# Reading a nanobody interface one replacement at a time

The target is a DUF6916 domain-containing protein from a Saprospiraceae bacterium: MNIATFQELVGQEFKVTFSEEHEYMLTLAKVLEGNPIPELELEPYTLEFIGDVDSPVYSQGSFVVNHEKLGDMTLFLIPRQPDKNGIYYDCIVS

The starting binder is a 114-residue nanobody: QVQLVETGGGLVQPGGSLRLSCTASGFTFDIFIMTWYRQAPGKQRELVAVINGDGSKANYTDSVRGRFTISRDNTKNMVYLQMNSLKPEDTAVYYCNVYGSDSWGQGTQVTVSS

Modelled complex:
């Protein structure tokens, strides 16, 4: 699975299962290229997921993320500070 | 829940070799960047090596470049660190980690001493 696969899905909703009975639709808002730690000199990318501002904020962890075209994945999601637009989660992949 | 178990450490003489293993579970392993860090007593944890999801690209801190090799086996959810030409300054607890995460295993001790 590569960056182009996710770039095609920007703007679409993914079902994230944070726990039993706590499933939320998050939107894949951006696929950000670049190395967040320059000394690594790799080509990672970050999947930015955004949830509804009224949703609970979950601590970082691995969660099942589903999209109809990709099926189930267990992704490590890192929350960011919420703002007026929503609750953000980053997934750093390559 | 991310779980990481490091093994393969031990006592070795200068110039010797060790191979560290990391068993990973609880996430879709083959798309995440995996790293090795080390921490000597009284020092900050430092990055040693990094490998991308499919194993096609790797990088190293300067002090180990040419001596250490990171690799992964995505069919077994394993990361490895082959350490050759070991020096006393390589003495540390070695940890594998999912890049960007705060999930840490117990680490494995490497001691290089004559």
């Amino acid at each position: 699975m590569n960056i182009a696969t996710f770039q095609e899905l920007v703007g679409q909703e993914f079902k994230v299962t944070f726990s039993e009975e706590h499933e939320y639709m998050l939107t894949l808002a951006k696929v950000l290229e670049g190395n967040p730690i320059p000394e690594l000199e790799l080509e990672p990318y970050t999947l930015e997921f955004i949830g509804d501002v009224d949703s609970p904020v979950y601590s970082q962890g691995s969660f099942v993320v589903n999209h109809e075209k990709l099926g189930d994945m267990t992704l490590f999601l890192i929350p960011r500070q919420p703002d007026k637009n929503g609750i953000y989660y980053d997934c750093i992949v390559s | 829940q991310v779980q990481l178990v490091e093994t393969g450490g031990g006592l070795v003489q200068p110039g010797g070799s060790l191979r560290l293993s990391c068993t990973a579970s609880g996430f879709t392993f083959d798309i995440f960047i995996m790293t090795w860090y080390r921490q000597a007593p009284g020092k900050q944890r430092e990055l040693v090596a990094v490998i991308n999801g499919d194993g096609s690209k790797a990088n190293y801190t300067d002090s180990v470049r040419g001596r250490f090799t990171i690799s992964r086996d995505n069919t077994k959810n394993m990361v490895y660190l082959q350490m050759n030409s070991l020096k006393p300054e390589d003495t540390a607890v070695y940890y594998c980690n999912v890049y960007g995460s705060d999930s840490w295993g117990q680490g494995t001790q490497v001691t290089v001493s004559s």

The site combines strands and loops. Target strand residues L75, F76, C91 and V93 form a hydrophobic patch, met by the binder's first recognition loop, CDR1. A target loop carrying L40 and L42 faces CDR2, while CDR3 reaches target I37, Q60, F76 and I92. Numbering is sequential along each chain, with no antibody scheme applied.

Every structure and every effect on binding here is computed, not measured. Each variant is compared with the working design, the best so far, and only improvements carry forward.

## CDR1 and CDR3 around the hydrophobic patch

The binder is altered by I to A at position 33, and its predicted grip loosens. In CDR1, I33 rests against target L42, P44 and S94. With alanine, no reliable binding arrangement emerges, probably because a lone methyl group cannot fill that space.

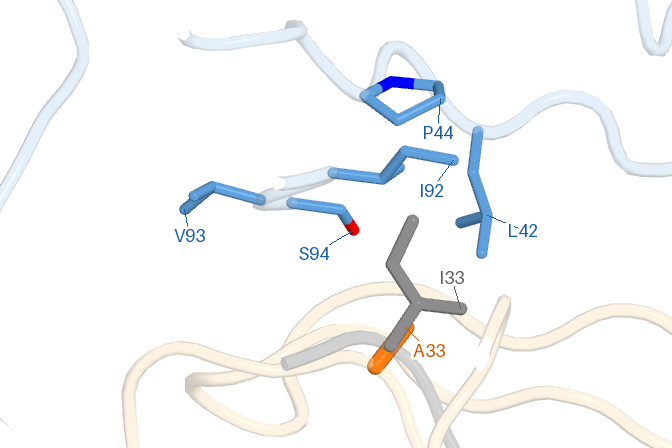
I to A at position 33, with the old side chain gray, the new one orange, and target residues including L42, P44 and S94 blue. Dashes in these pictures mark polar contacts in a single prediction; the description keeps to bonds found in a majority of the models.

If I had to sum up the prediction for S to R at position 101 in a word, it'd be better. Both CDR3 side chains touch target F76, though the longer arginine may cover the ring more fully. Elsewhere, binder F27 gains contact with target T74, while hydrogen bonds to target S62 and Q60 disappear. R101 joins the working design.

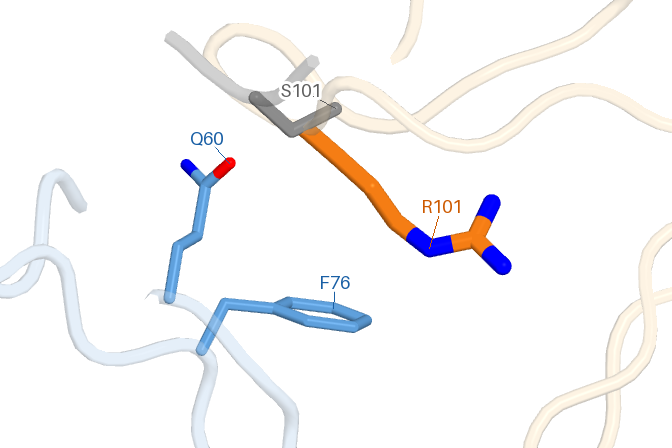
S to R at position 101, beside target Q60 and F76.

For predicted binding, F to M at position 32 is harmful. Binder F32 sits against target L75, F76, C91 and V93, and methionine keeps all but V93. Hydrogen bonds to target S62 and Q60 appear elsewhere without making up the difference. A broad, rigid ring seems to suit this patch better than a flexible chain.

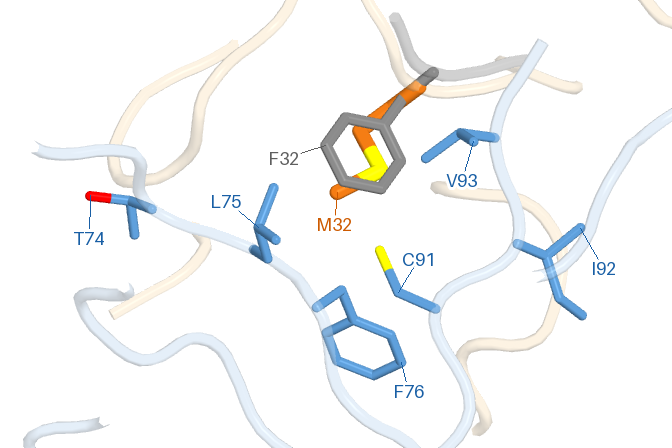
F to M at position 32, among target L75, F76, C91 and V93.

Changing R to I at position 101 weakens the modelled hold. Isoleucine still meets target F76, so hydrophobic contact alone apparently does not reproduce arginine's benefit. Binder T28 also picks up target M73, while binder Y99 loses target I92.

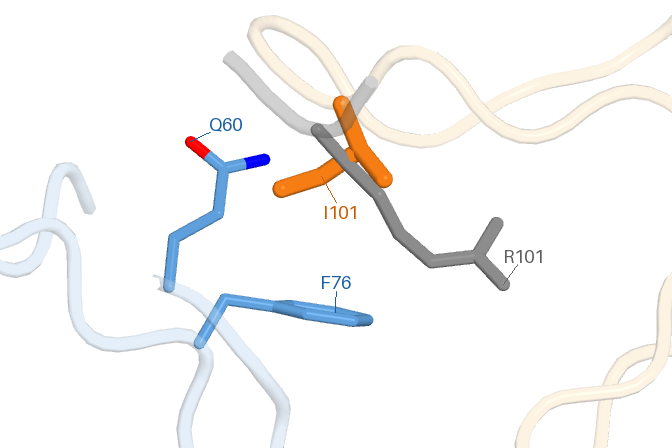
R to I at position 101, beside target Q60 and F76.

My short verdict on I to D at position 31 is much worse, as computed. Binder I31 touches target M1 and V93 and shares a backbone hydrogen bond with target S94. The variant cannot be placed with confidence, plausibly because a charge is costly in these greasy surroundings.

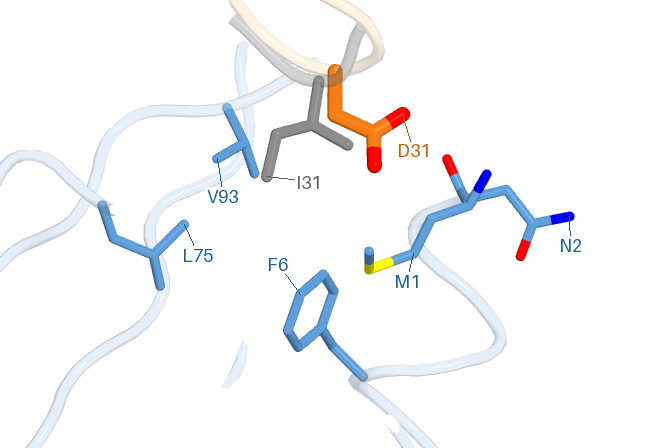
I to D at position 31, overlaid on the earlier pose near target M1, L75 and V93.

## The rim near target S62

For binding to the target, G to D at position 26 is predicted to be highly beneficial. Glycine, early in CDR1, only grazes target T74, whereas aspartate's backbone hydrogen-bonds to target S62. Binder Q1 also gains contact with target G61 and hydrogen bonds with S62. Replacing flexible glycine may steady both the loop and the neighbouring N-terminus. The working design now carries D26 and R101.

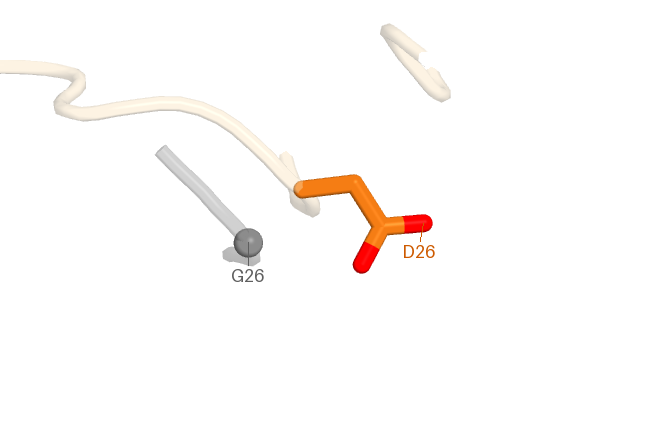
G to D at position 26, with no target residue close enough to draw.

## CDR2 and CDR3 against the target loops

Altering the binder by N to Y at position 52 greatly loosens its predicted grip. This CDR2 asparagine only brushes target L42 and S94, while tyrosine presses against both and hydrogen-bonds to the backbone of target E43. However, binder Q1, V2 and D26 lose contacts with target G61, F76 and S62, respectively. The bulky ring may gain its local fit by shifting the whole binder.

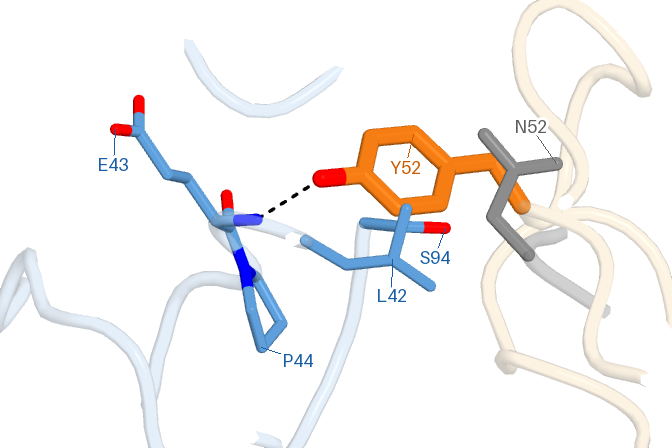
N to Y at position 52, with target L42, E43, P44 and S94.

In brief, the prediction for D to G at position 102 is far worse. Binder D102 hydrogen-bonds through its backbone to target Q60, and the variant yields no dependable complex. Glycine could in principle make that bond too, so added flexibility in CDR3 is a possible cause.

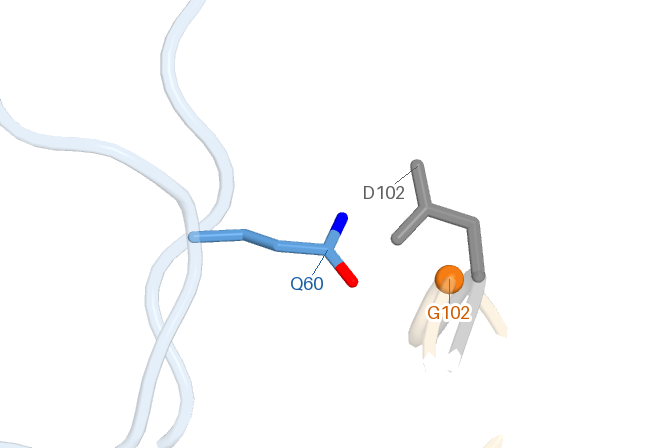
D to G at position 102, overlaid on the earlier pose beside target Q60.

For modelled binding, V to S at position 50 is very damaging. Binder V50 nestles against target L40 and L42, and with serine the binder's placement becomes uncertain. A small polar group is probably a poor partner for these leucines.

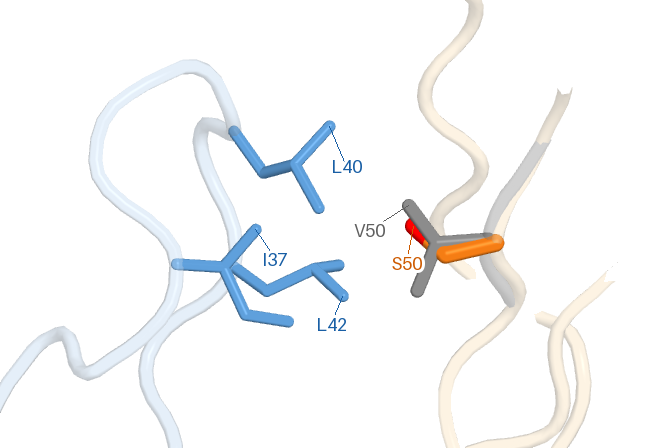
V to S at position 50, overlaid on the earlier pose near target I37, L40 and L42.

With N to Y at position 59, the expected hold becomes much weaker. Binder N59 lies against target L40, and the variant finds no convincing fit. Tyrosine can pair well with leucine, but there may be no room for it here.

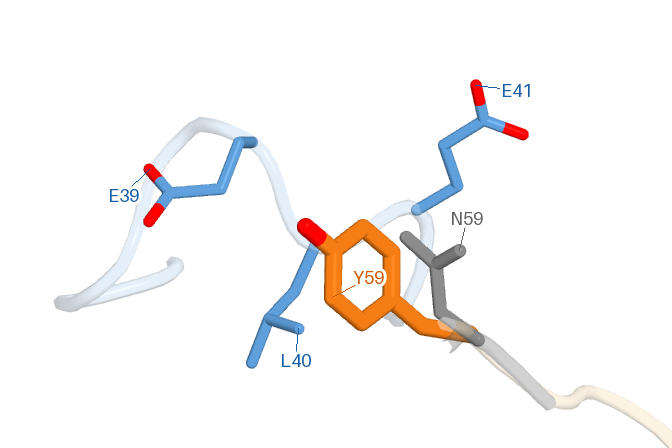
N to Y at position 59, beside target E39, L40 and E41.

## Along the target strands

I'd sum up I to T at position 31 as much worse in the prediction. Isoleucine touches target V93 and bonds backbone to backbone with target S94, while threonine leaves no trustworthy arrangement. Both side chains branch near the backbone, which points to threonine's polarity or smaller size as the problem.

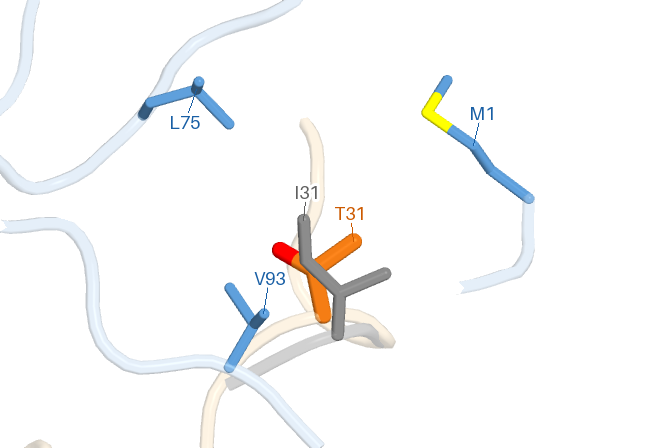
I to T at position 31, overlaid on the earlier pose near target M1, L75 and V93.

For computed binding, R to Y at position 101 is detrimental. Tyrosine keeps the contact with target F76 and adds target Q60 and G61, and binder F27 and V98 also reach F76. Yet binder Q1, V2 and D26 lose their backbone hydrogen bonds to target S62. The extra packing seems not to repay that loss.

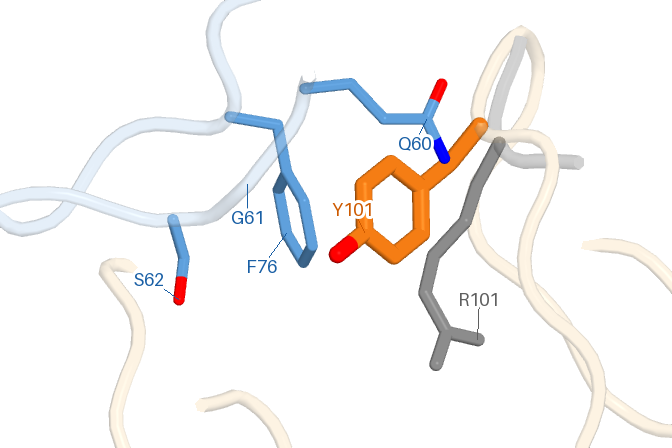
R to Y at position 101, with target Q60, G61, S62 and F76.

The binder is altered by Y to G at position 99, and its predicted grip slackens sharply. This CDR3 tyrosine spans target I37 in a loop and target I92 in a strand. Glycine gives no well-defined complex, presumably because that bridge is gone and CDR3 is floppier.

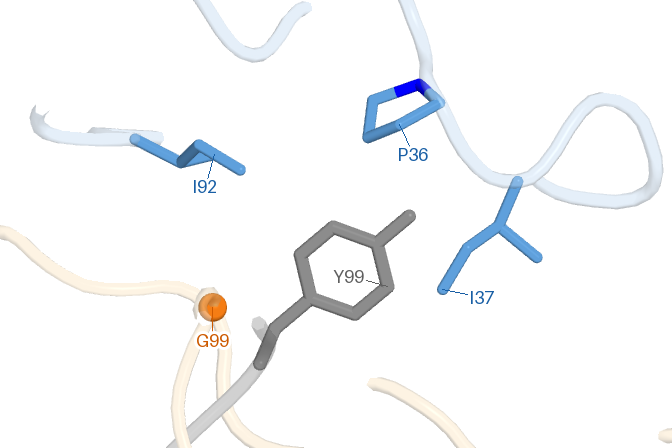
Y to G at position 99, near target P36, I37 and I92.

Put briefly, F to S at position 27 is predicted to be far worse. Binder F27 only skims target S62 and T74, yet the serine variant cannot be reliably positioned. The contacts do not explain this, although the ring may support CDR1's shape from within.

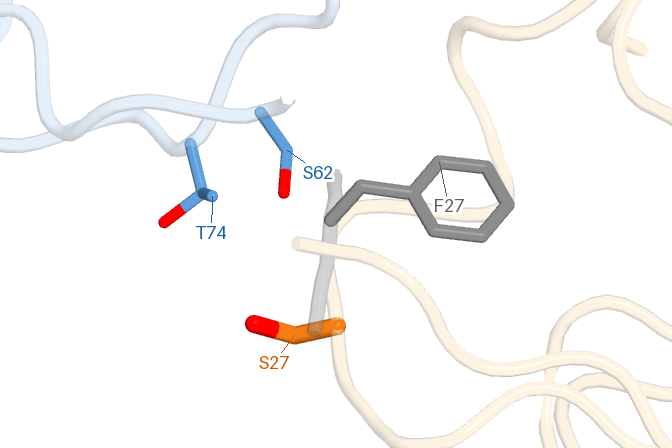
F to S at position 27, overlaid on the earlier pose near target S62 and T74.

For expected binding, S to F at position 103 is very harmful. This CDR3 serine hardly meets target Q60. Phenylalanine reaches target F76, as do binder F27 and V98, but binder Q1 loses its contact with target G61 and its hydrogen bonds with target S62. Again, more packing around F76 appears to come at the rim's expense.

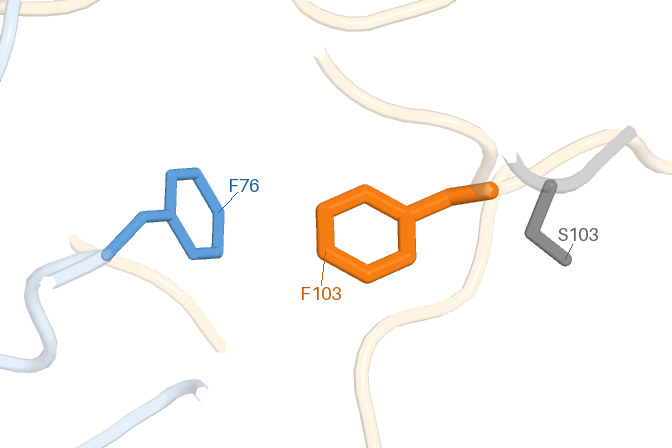
S to F at position 103 near target F76, with the old binder overlaid on the new pose.

Changing I to L at position 31 tightens the modelled grip. The backbone hydrogen bond with target S94 remains and the contact with target V93 drops away, so the contacts do not account for the gain. Leucine preserves the hydrophobic character that aspartate and threonine give up, and its different branching may suit the loop. L31 joins D26 and R101 in the working design.

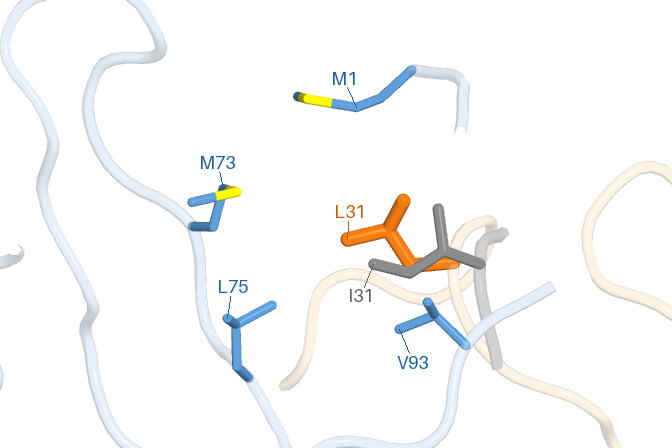
I to L at position 31, among target M1, M73, L75 and V93.

In a word, the prediction for Y to M at position 99 is worse. Methionine keeps target I37 but loses target I92, while binder G100 gains a backbone hydrogen bond to target Q60. Together with the glycine variant, this suggests that the position needs a side chain broad enough to meet both isoleucines.

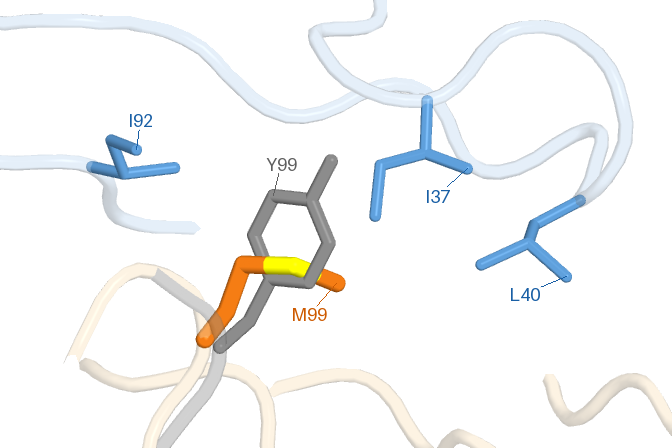
Y to M at position 99, near target I37, L40 and I92.

## CDR1 beside the binder's N-terminus

For predicted binding, D to S at position 26 is strongly harmful. Serine keeps the backbone hydrogen bond to target S62, but binder Q1 loses its own backbone bond to that residue. Simply avoiding glycine therefore seems insufficient, and aspartate's charge or shape may help position the N-terminus.

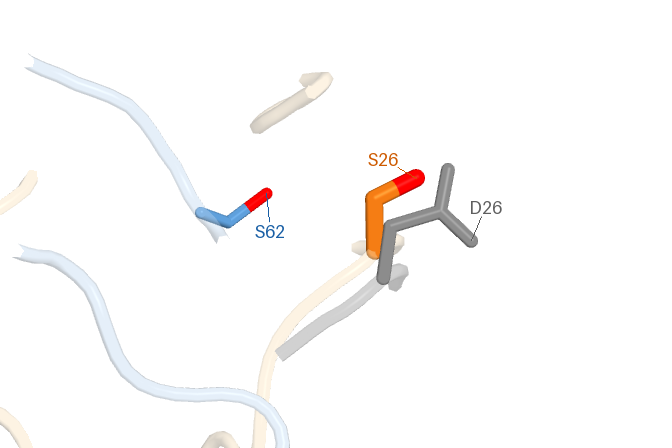
D to S at position 26, beside target S62.

## The whole interface

The best design combines G to D at position 26, I to L at position 31 and S to R at position 101. It is predicted to bind far better than the start, with a confidently modelled interface.

Its sequence is: QVQLVETGGGLVQPGGSLRLSCTASDFTFDLFIMTWYRQAPGKQRELVAVINGDGSKANYTDSVRGRFTISRDNTKNMVYLQMNSLKPEDTAVYYCNVYGRDSWGQGTQVTVSS

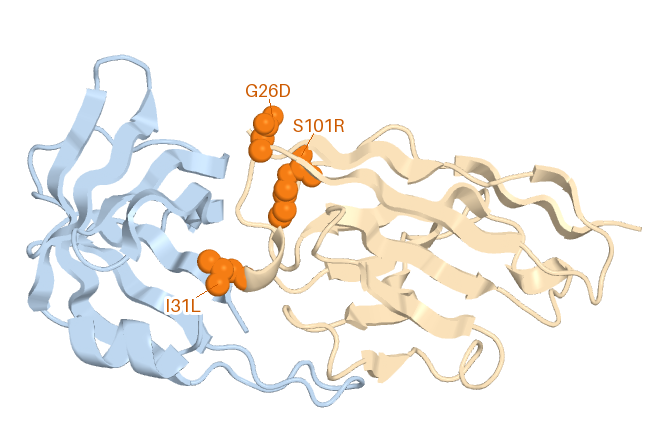
The final complex, with the target pale blue, the binder pale orange and the side chains that differ from the start as orange spheres.

The predictions favor a hydrophobic core with well-matched shapes. That means aromatic F32 on the target's strand patch, Y99 across target I37 and I92, and nonpolar I33 and V50 against the target loop around L42. Binder position 31 does best with leucine, and F27 is worth keeping despite its slight contact.

Around that core, they favor backbone hydrogen bonds: binder T28 with target T74, binder L31 and G53 with target S94, and binder Q1, V2 and D26 with target S62. Among the residues tried, aspartate is preferred at binder positions 26 and 102, and arginine at 101 beside target F76.

They disfavor shrinking the hydrophobic side chains or making them polar, putting glycine at binder positions 99 or 102, and adding aromatic rings at 52, 59, 101 or 103. Above all, they argue against extra local packing that costs the hydrogen bonds at target S62.